# Substitutions in a minibinder against a DUF2147 protein

The target is a DUF2147 domain-containing protein from Gammaproteobacteria.

Target sequence: MSRLRVLLGTLLFLAASLAHASAEDFLGYWKNQDARGLVKFLQVKVERGKPMVRAYGRCQKNDCYWGGVEAMAFAPHERADLEKEANAVGAYFGDANAKGILILTPGSRRTLNVELFAQFPKSDLTNVHKRYTFVPAPELEGK

Starting binder sequence: MSEFEELARLDDAARFKVFEEFDRQLERDPEFRRAAEEARERAQRGEEDYDAAIFRLLREFDR

Modelled complex:
């Protein structure tokens, strides 16, 4: 009879240890699993209490720095604790030739789902929507 | 060594350190910001490599 109670206790313990979705899960350095993706590297950090996103990816002739922008963090409902319950990050990158929105959501096991929405106002290029998986790239931090 | 060659010799981590410094200068110095906007426009016209321009601007505005 005691084995059933031990089994239920073990299951509850394992379930509790799996809950880690928060703003902290977005932080750090990330690389696109698709090496030919339009966006290739991301940095997400908090600077002076504000979420910041830096991106690196395709430019006109080669890859280049897209810039660092203040991002918006989002939670599942309007009364959530954003730091503890953040489930998306949005960032806007834009200039006269290209405008892009990145939406980051938690992926499976230490990944980010990254959606890119891009338009190219001064050309005949069509608007694009891309979905990528980004993986941790701690080597980008530097020491 | 050219700005492009210096960036090509940096590993990815050193590039992000350069980008963080670039962003600090953009925030701190309106003249740097103006020069960076002009460099961005030249890069968009294919007249300059933007990463090379970042490195060049950081060196030019360093004293």
């Amino acid at each position: 009879m005691s084995r059933l109670r031990v089994l239920l206790g073990t299951l509850l313990f394992l379930a509790a240890s799996l809950a880690h979705a928060s703003a902290e899960d977005f932080l750090g350095y990330w690389k696109n699993q698709d090496a030919r993706g339009l966006v290739k590297f991301l940095q997400v950090k908090v600077e002076r209490g504000k979420p910041m996103v830096r991106a690196y990816g395709r430019c006109q002739k080669n890859d280049c720095y897209w810039g660092g922008v203040e991002a918006m963090a989002f939670a599942p409902h309007e009364r959530a604790d954003l730091e503890k319950e953040a489930n998306a990050v949005g960032a806007y990158f834009g200039d006269a030739n290209a405008k892009g929105i990145l939406i980051l959501t938690p992926g499976s096991r230490r990944t980010l789902n990254v959606e890119l929405f891009a338009q190219f106002p001064k050309s005949d290029l069509t608007n694009v929507h891309k979905r990528y998986t980004f993986v941790p790239a701690p080597e980008l931090e530097g020491k | 060594m050219s700005e492009f060659e210096e960036l090509a010799r940096l590993d990815d981590a050193a590039r992000f350190k350069v980008f963080e410094e670039f962003d600090r200068q953009l925030e701190r110095d309106p003249e740097f910001r103006r020069a960076a906007e002009e460099a961005r426009e030249r890069a968009q016209r294919g007249e300059e490599d933007y990463d090379a321009a970042i490195f060049r601007l950081l060196r030019e505005f360093d004293r």

All structures and effects described here are computed predictions, and real binding may differ.

## 1. F19V and D51V

In the starting binder, our first parent sequence, Phe19 on helix 2 rests against the target's Tyr56 and Tyr65. Asp51 on helix 4 lies against target Tyr56 and Cys64 and hydrogen-bonds to Tyr56 and the Tyr65 backbone. With valine at both positions, predicted affinity falls sharply. The variant cannot be placed reliably on the target, perhaps because it gives up an aromatic ring and a polar anchor at the same patch.

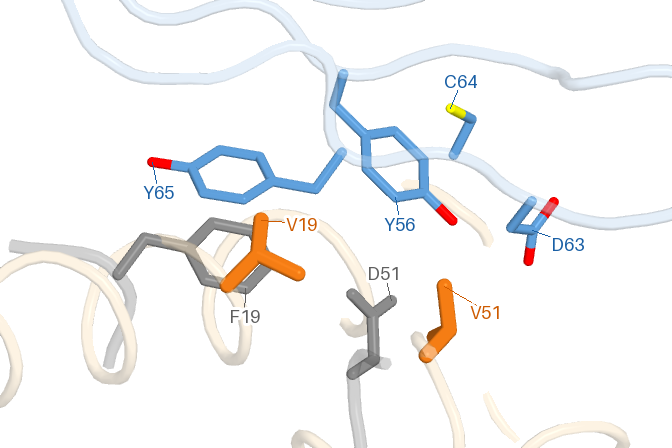
D51V and F19V beside target Tyr56, Asp63, Cys64 and Tyr65, with old side chains gray, new ones orange and target residues blue. Here and below, any dashes link polar atoms that lie close in one sampled model; the text follows the consensus of the predictions, so the two can differ.

## 2. F19M

Here only the binder's Phe19, which touches both target tyrosines, is replaced. The variant is predicted to bind much more weakly. Methionine keeps the contact with Tyr65 but loses Tyr56, suggesting that a flexible hydrophobic chain is a poor stand-in for the flat ring.

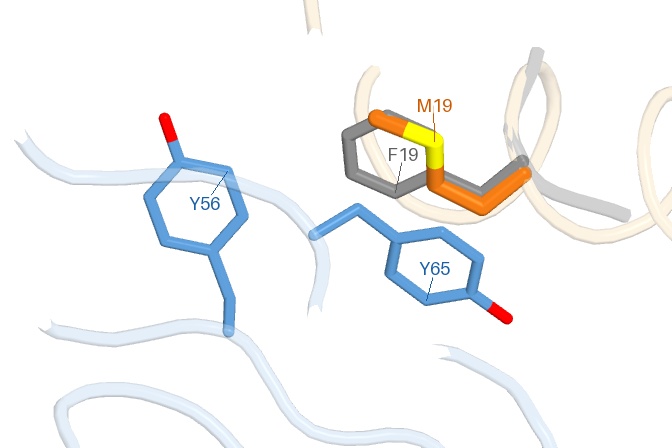
F19M with target Tyr56 and Tyr65.

## 3. Q44E and D51T

The binder's Gln44, on helix 3, hydrogen-bonds to target Asp95 and touches Asn97, while Asp51 supplies its two hydrogen bonds. Predicted binding is probably reduced. Glu44 puts a negative charge near Asp95, and Thr51 only grazes the target, so either could be a liability.

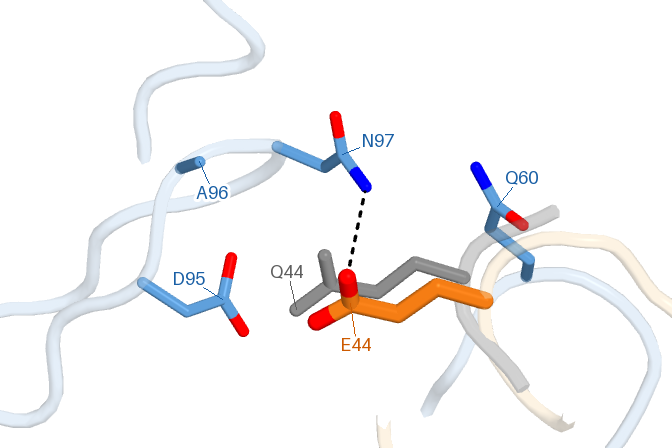
Q44E with target Gln60, Asp95, Ala96 and Asn97.

## 4. D12V and D51S

Binder Asp12, on helix 2, lies against target Leu140, and Asp51 holds Tyr56 and the Tyr65 backbone. Changing the pair is expected to hurt. Val12 adds a contact with target Phe41, but Ser51 makes neither hydrogen bond. That loss seems the likelier cause, though the two substitutions are not separated.

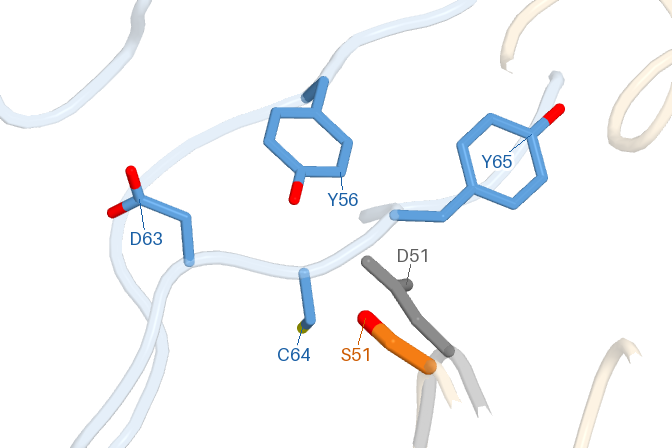
D51S with target Tyr56, Asp63, Cys64 and Tyr65.

## 5. F16N

Phe16, on the binder's helix 2, covers the target's Tyr29, Phe41, Gln43 and Arg54. Asparagine here brings a large drop in predicted affinity. It hydrogen-bonds to Arg54 and the Leu140 backbone, but the ring's packing is gone. Binder Glu20 also loses its contacts with target Lys45 and Arg54, and Asp51 its bond to Tyr56. New polar bonds apparently cannot replace broad coverage of this partly aromatic surface.

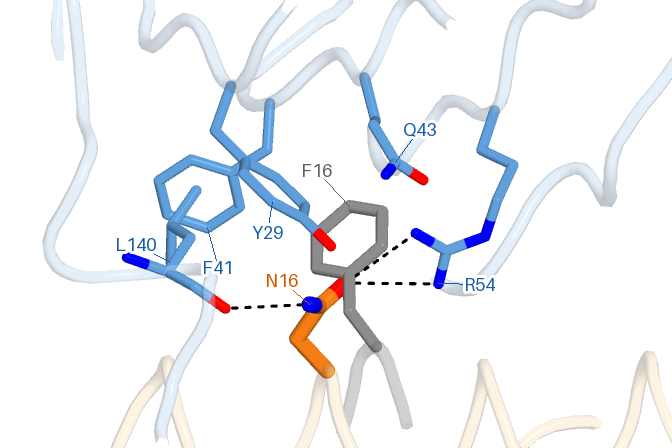
F16N with target Tyr29, Phe41, Gln43, Arg54 and Leu140.

## 6. F19M and E27K

Along helix 2 of the binder, Phe19 meets the two target tyrosines and Glu27 forms a salt bridge with target Arg48. Predicted binding is greatly reduced. Met19 again misses Tyr56, Lys27 pairs with target Glu47 instead of Arg48, and binder Glu20 loses its bridge to Lys45. F19M was very costly alone, so we learn little about the charge reversal except that it offers no rescue.

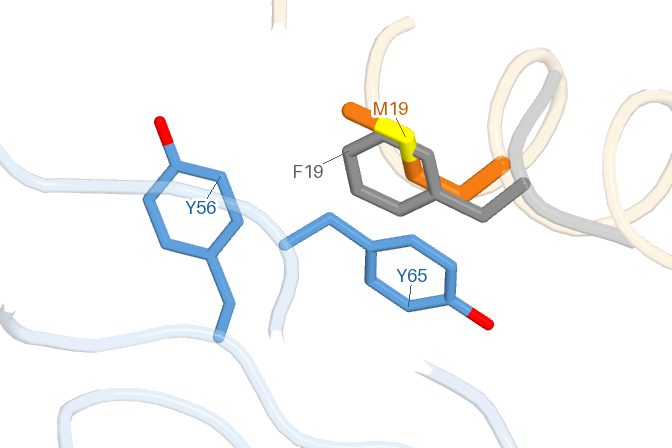
F19M in this variant, with target Tyr56 and Tyr65.

## 7. D12H and D51E

These substitutions replace binder Asp12, beside target Leu140, and lengthen Asp51, which bridges Tyr56 and the Tyr65 backbone. The variant is predicted to bind more weakly. His12 hardly reaches Leu140. Glu51 retains the Tyr56 bond but loses Cys64 and the backbone bond, hinting that aspartate's length matters as well as its charge.

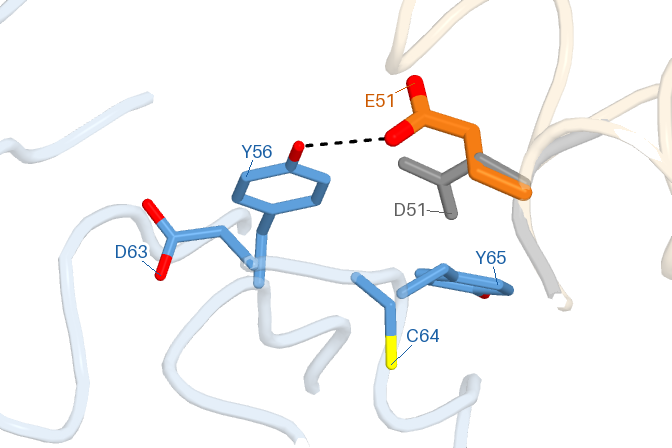
D51E with target Tyr56, Asp63, Cys64 and Tyr65.

## 8. F19Y and D51Y

Binder Phe19 and Asp51, which both contact target Tyr56 and Tyr65, become tyrosines. This is expected to hurt badly. No dependable binding geometry emerges, so there are no new contacts to read, although crowding at this shared patch is a plausible explanation.

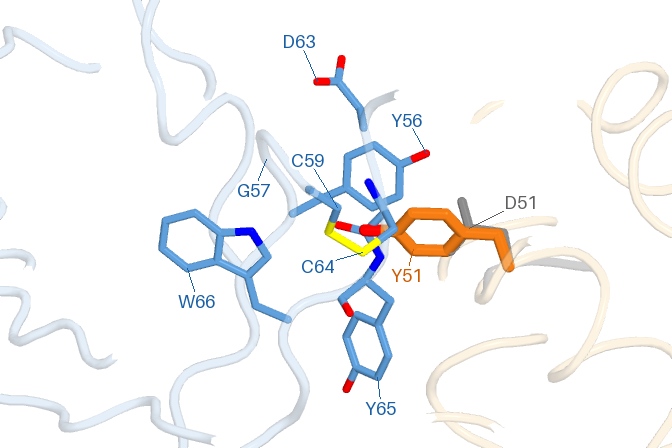
D51Y, overlaid on the parent's pose, with target Tyr56, Gly57, Cys59, Asp63, Cys64, Tyr65 and Trp66.

## 9. F19Y and E20D

Next to the binder's Phe19 and its tyrosine contacts, Glu20 hydrogen-bonds to target Tyr29 and Gln43, pairs with Lys45 and lies along Arg54. Predicted affinity falls. Tyr19 still touches both target tyrosines, but the shorter Asp20 trades that polar network for a salt bridge with Arg54. Binder Asp51 also loses its Tyr56 bond, and Phe16 its Gln43 contact. Either the shorter reach or the added hydroxyl could be responsible.

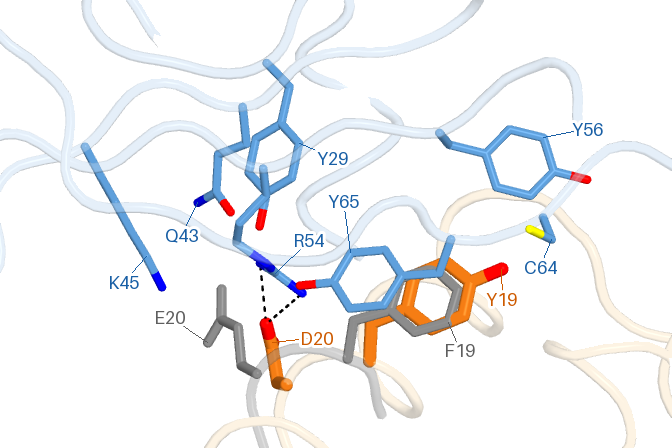
E20D and F19Y with target Tyr29, Gln43, Lys45, Arg54, Tyr56, Cys64 and Tyr65.

## 10. E27D and Y50R

In the parent, Glu27 pairs with target Arg48, and Tyr50 on helix 4 leans against target Cys64. Predicted binding is reduced. Arg50 keeps Cys64 and adds a bond to the Tyr65 backbone, but Asp27 loses Arg48 and sits near the like-charged target Glu47. With the bridge from binder Glu20 to Lys45 also gone, poorer electrostatics may be the cause.

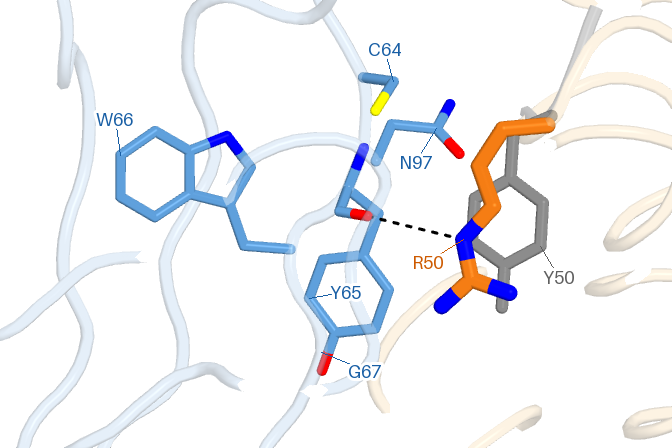
Y50R with target Cys64, Tyr65, Trp66, Gly67 and Asn97.

## 11. D12I and Y50F

The binder's Asp12 touches only target Leu140, and its Tyr50 only Cys64. This variant is predicted to bind more tightly and becomes the parent sequence. Ile12 reaches target Phe41 and Tyr56 as well as Leu140, while Phe50 keeps the Cys64 contact. Replacing a charge with a hydrocarbon in these hydrophobic surroundings is an attractive explanation, but removing the hydroxyl at 50 may contribute too.

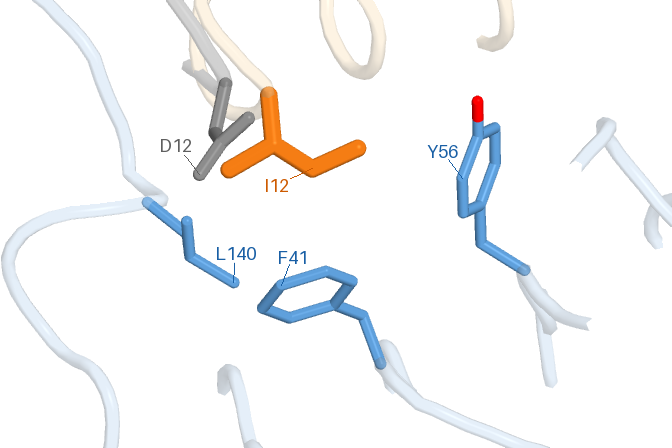
D12I with target Phe41, Tyr56 and Leu140.

## 12. R15K

In the new parent, Arg15 on helix 2 hydrogen-bonds to target Tyr56. Lysine is expected to help, and it is carried forward. It preserves the bond and also lies against the tyrosine, perhaps because its slimmer end fits more closely than arginine's guanidinium group.

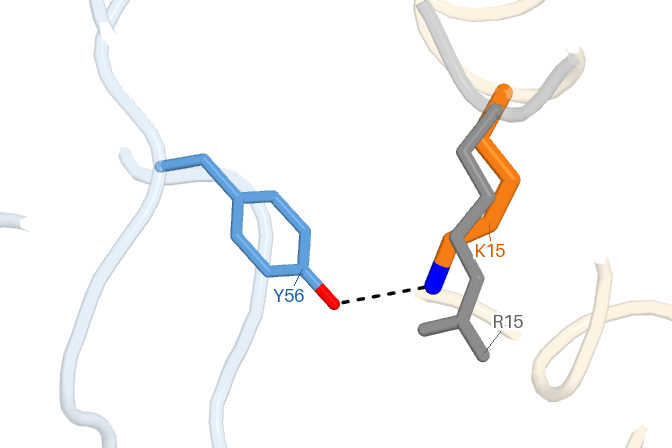
R15K with target Tyr56.

## 13. F19W and R40Y

Binder Phe19 still meets both target tyrosines, and in this parent Arg40, on helix 3, hydrogen-bonds to the backbone of target Tyr65 and Trp66. Predicted affinity falls steeply. Trp19 touches both tyrosines, while Tyr40 bonds to target Asp95 in place of the backbone. Binder Phe50 loses Cys64 and Asp51 loses Tyr56, so the larger ring or the missing arginine may be unsettling helix 4.

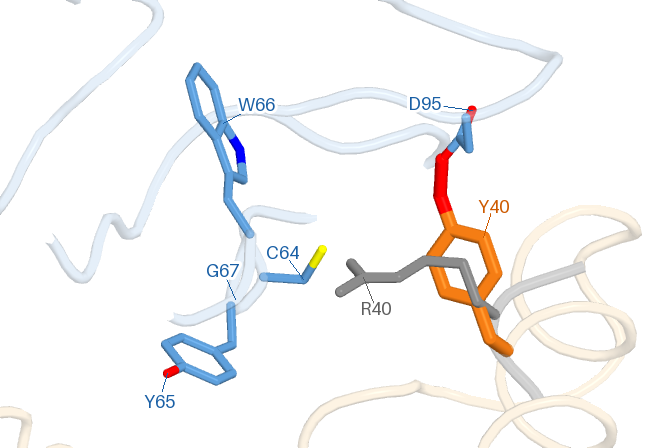
R40Y with target Cys64, Tyr65, Trp66, Gly67 and Asp95.

## 14. I12F

The parent's Ile12 now sits against target Phe41 and Tyr56. With phenylalanine, the binder is predicted to bind more weakly. The ring keeps both contacts and adds Leu140, so the contacts alone do not explain the result. A compact branched side chain may simply fit better.

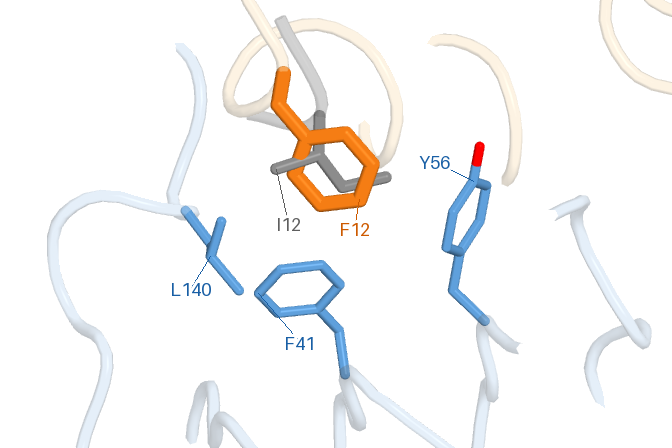
I12F with target Phe41, Tyr56 and Leu140.

## 15. I12V and F16W

Binder Ile12 contacts target Phe41 and Tyr56, and one turn along the helix Phe16 contacts Tyr29, Phe41 and Gln43. Predicted binding is improved, making this the parent sequence. Val12 holds the same partners as isoleucine. Trp16 extends its coverage to target Arg54, Tyr56 and Leu140 and hydrogen-bonds to Gln43, although binder Glu20 loses its bridge to Lys45. The indole plausibly supplies the gain, with valine perhaps making room, but neither is tested alone against this parent.

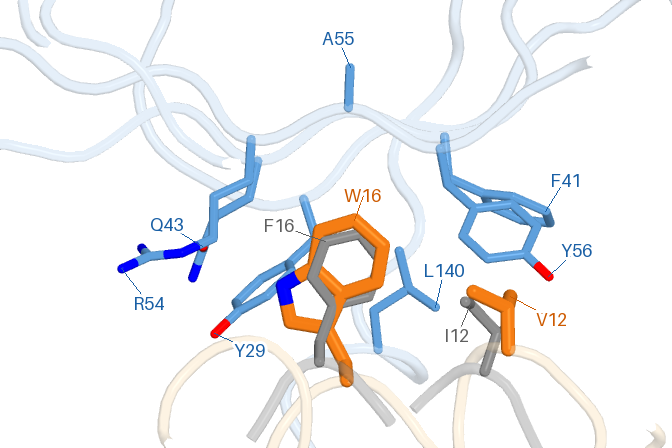
F16W and I12V with target Tyr29, Phe41, Gln43, Arg54, Ala55, Tyr56 and Leu140.

## 16. V12Y

Val12 of the binder touches target Phe41 and Tyr56. Tyrosine in its place is predicted to bind far more weakly. It adds Leu140, but binder Lys15 loses its hydrogen bond to Tyr56 and Trp16 its bond to Gln43. The bulky ring likely disturbs its neighbors, consistent with the result for phenylalanine.

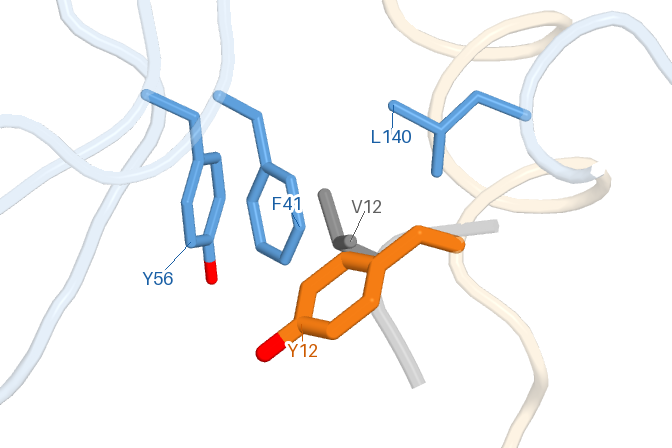
V12Y with target Phe41, Tyr56 and Leu140.

## The resulting design

The best design is variant 15, which carries D12V, R15K, F16W and Y50F relative to the start. It is predicted to bind much more tightly than the starting binder, and its interface is modeled with confidence.

Final binder sequence: MSEFEELARLDVAAKWKVFEEFDRQLERDPEFRRAAEEARERAQRGEEDFDAAIFRLLREFDR

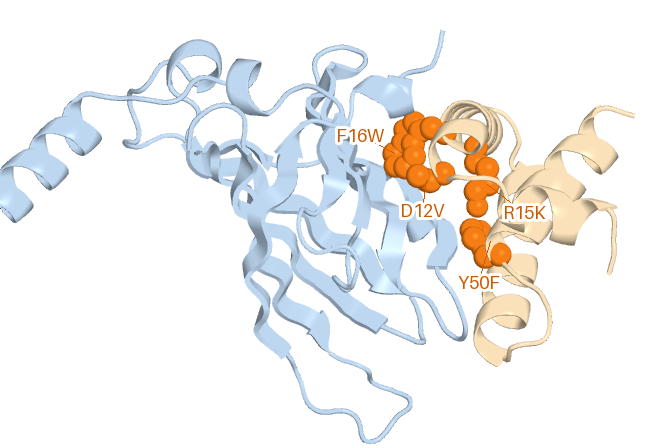
The whole final complex, with the target pale blue, the binder pale orange and side chains that differ from the start as orange spheres.

## What this target wants

The predictions favor a helix that presents hydrophobic side chains of well-matched size to the target's Tyr29, Phe41, Tyr56 and Tyr65. Binder position 16 does best with a large aromatic, tryptophan in the best design, and position 19 with phenylalanine. Position 12 suits valine or isoleucine, and lysine is preferred to arginine at 15. Phe50 lies against target Cys64, with binder Phe22 and Ile54 against Tyr65.

Around this core, the favored design keeps Asp51 bonded to target Tyr56 and the Tyr65 backbone, Glu20 to Gln43, Asp23 to Arg54 and Tyr65, Glu27 to Arg48, and Arg40 to the Tyr65 backbone. The evidence for these polar positions is less direct, since Asp23 is never varied and the others change only in pairs.

The clearest things to avoid are aromatic rings at 12, a small polar residue at 16 and methionine at 19. More tentatively, the predictions discourage other replacements of Phe19 or Asp51, shortening the glutamates at 20 and 27, and placing an acid at 44 beside the target's Asp95.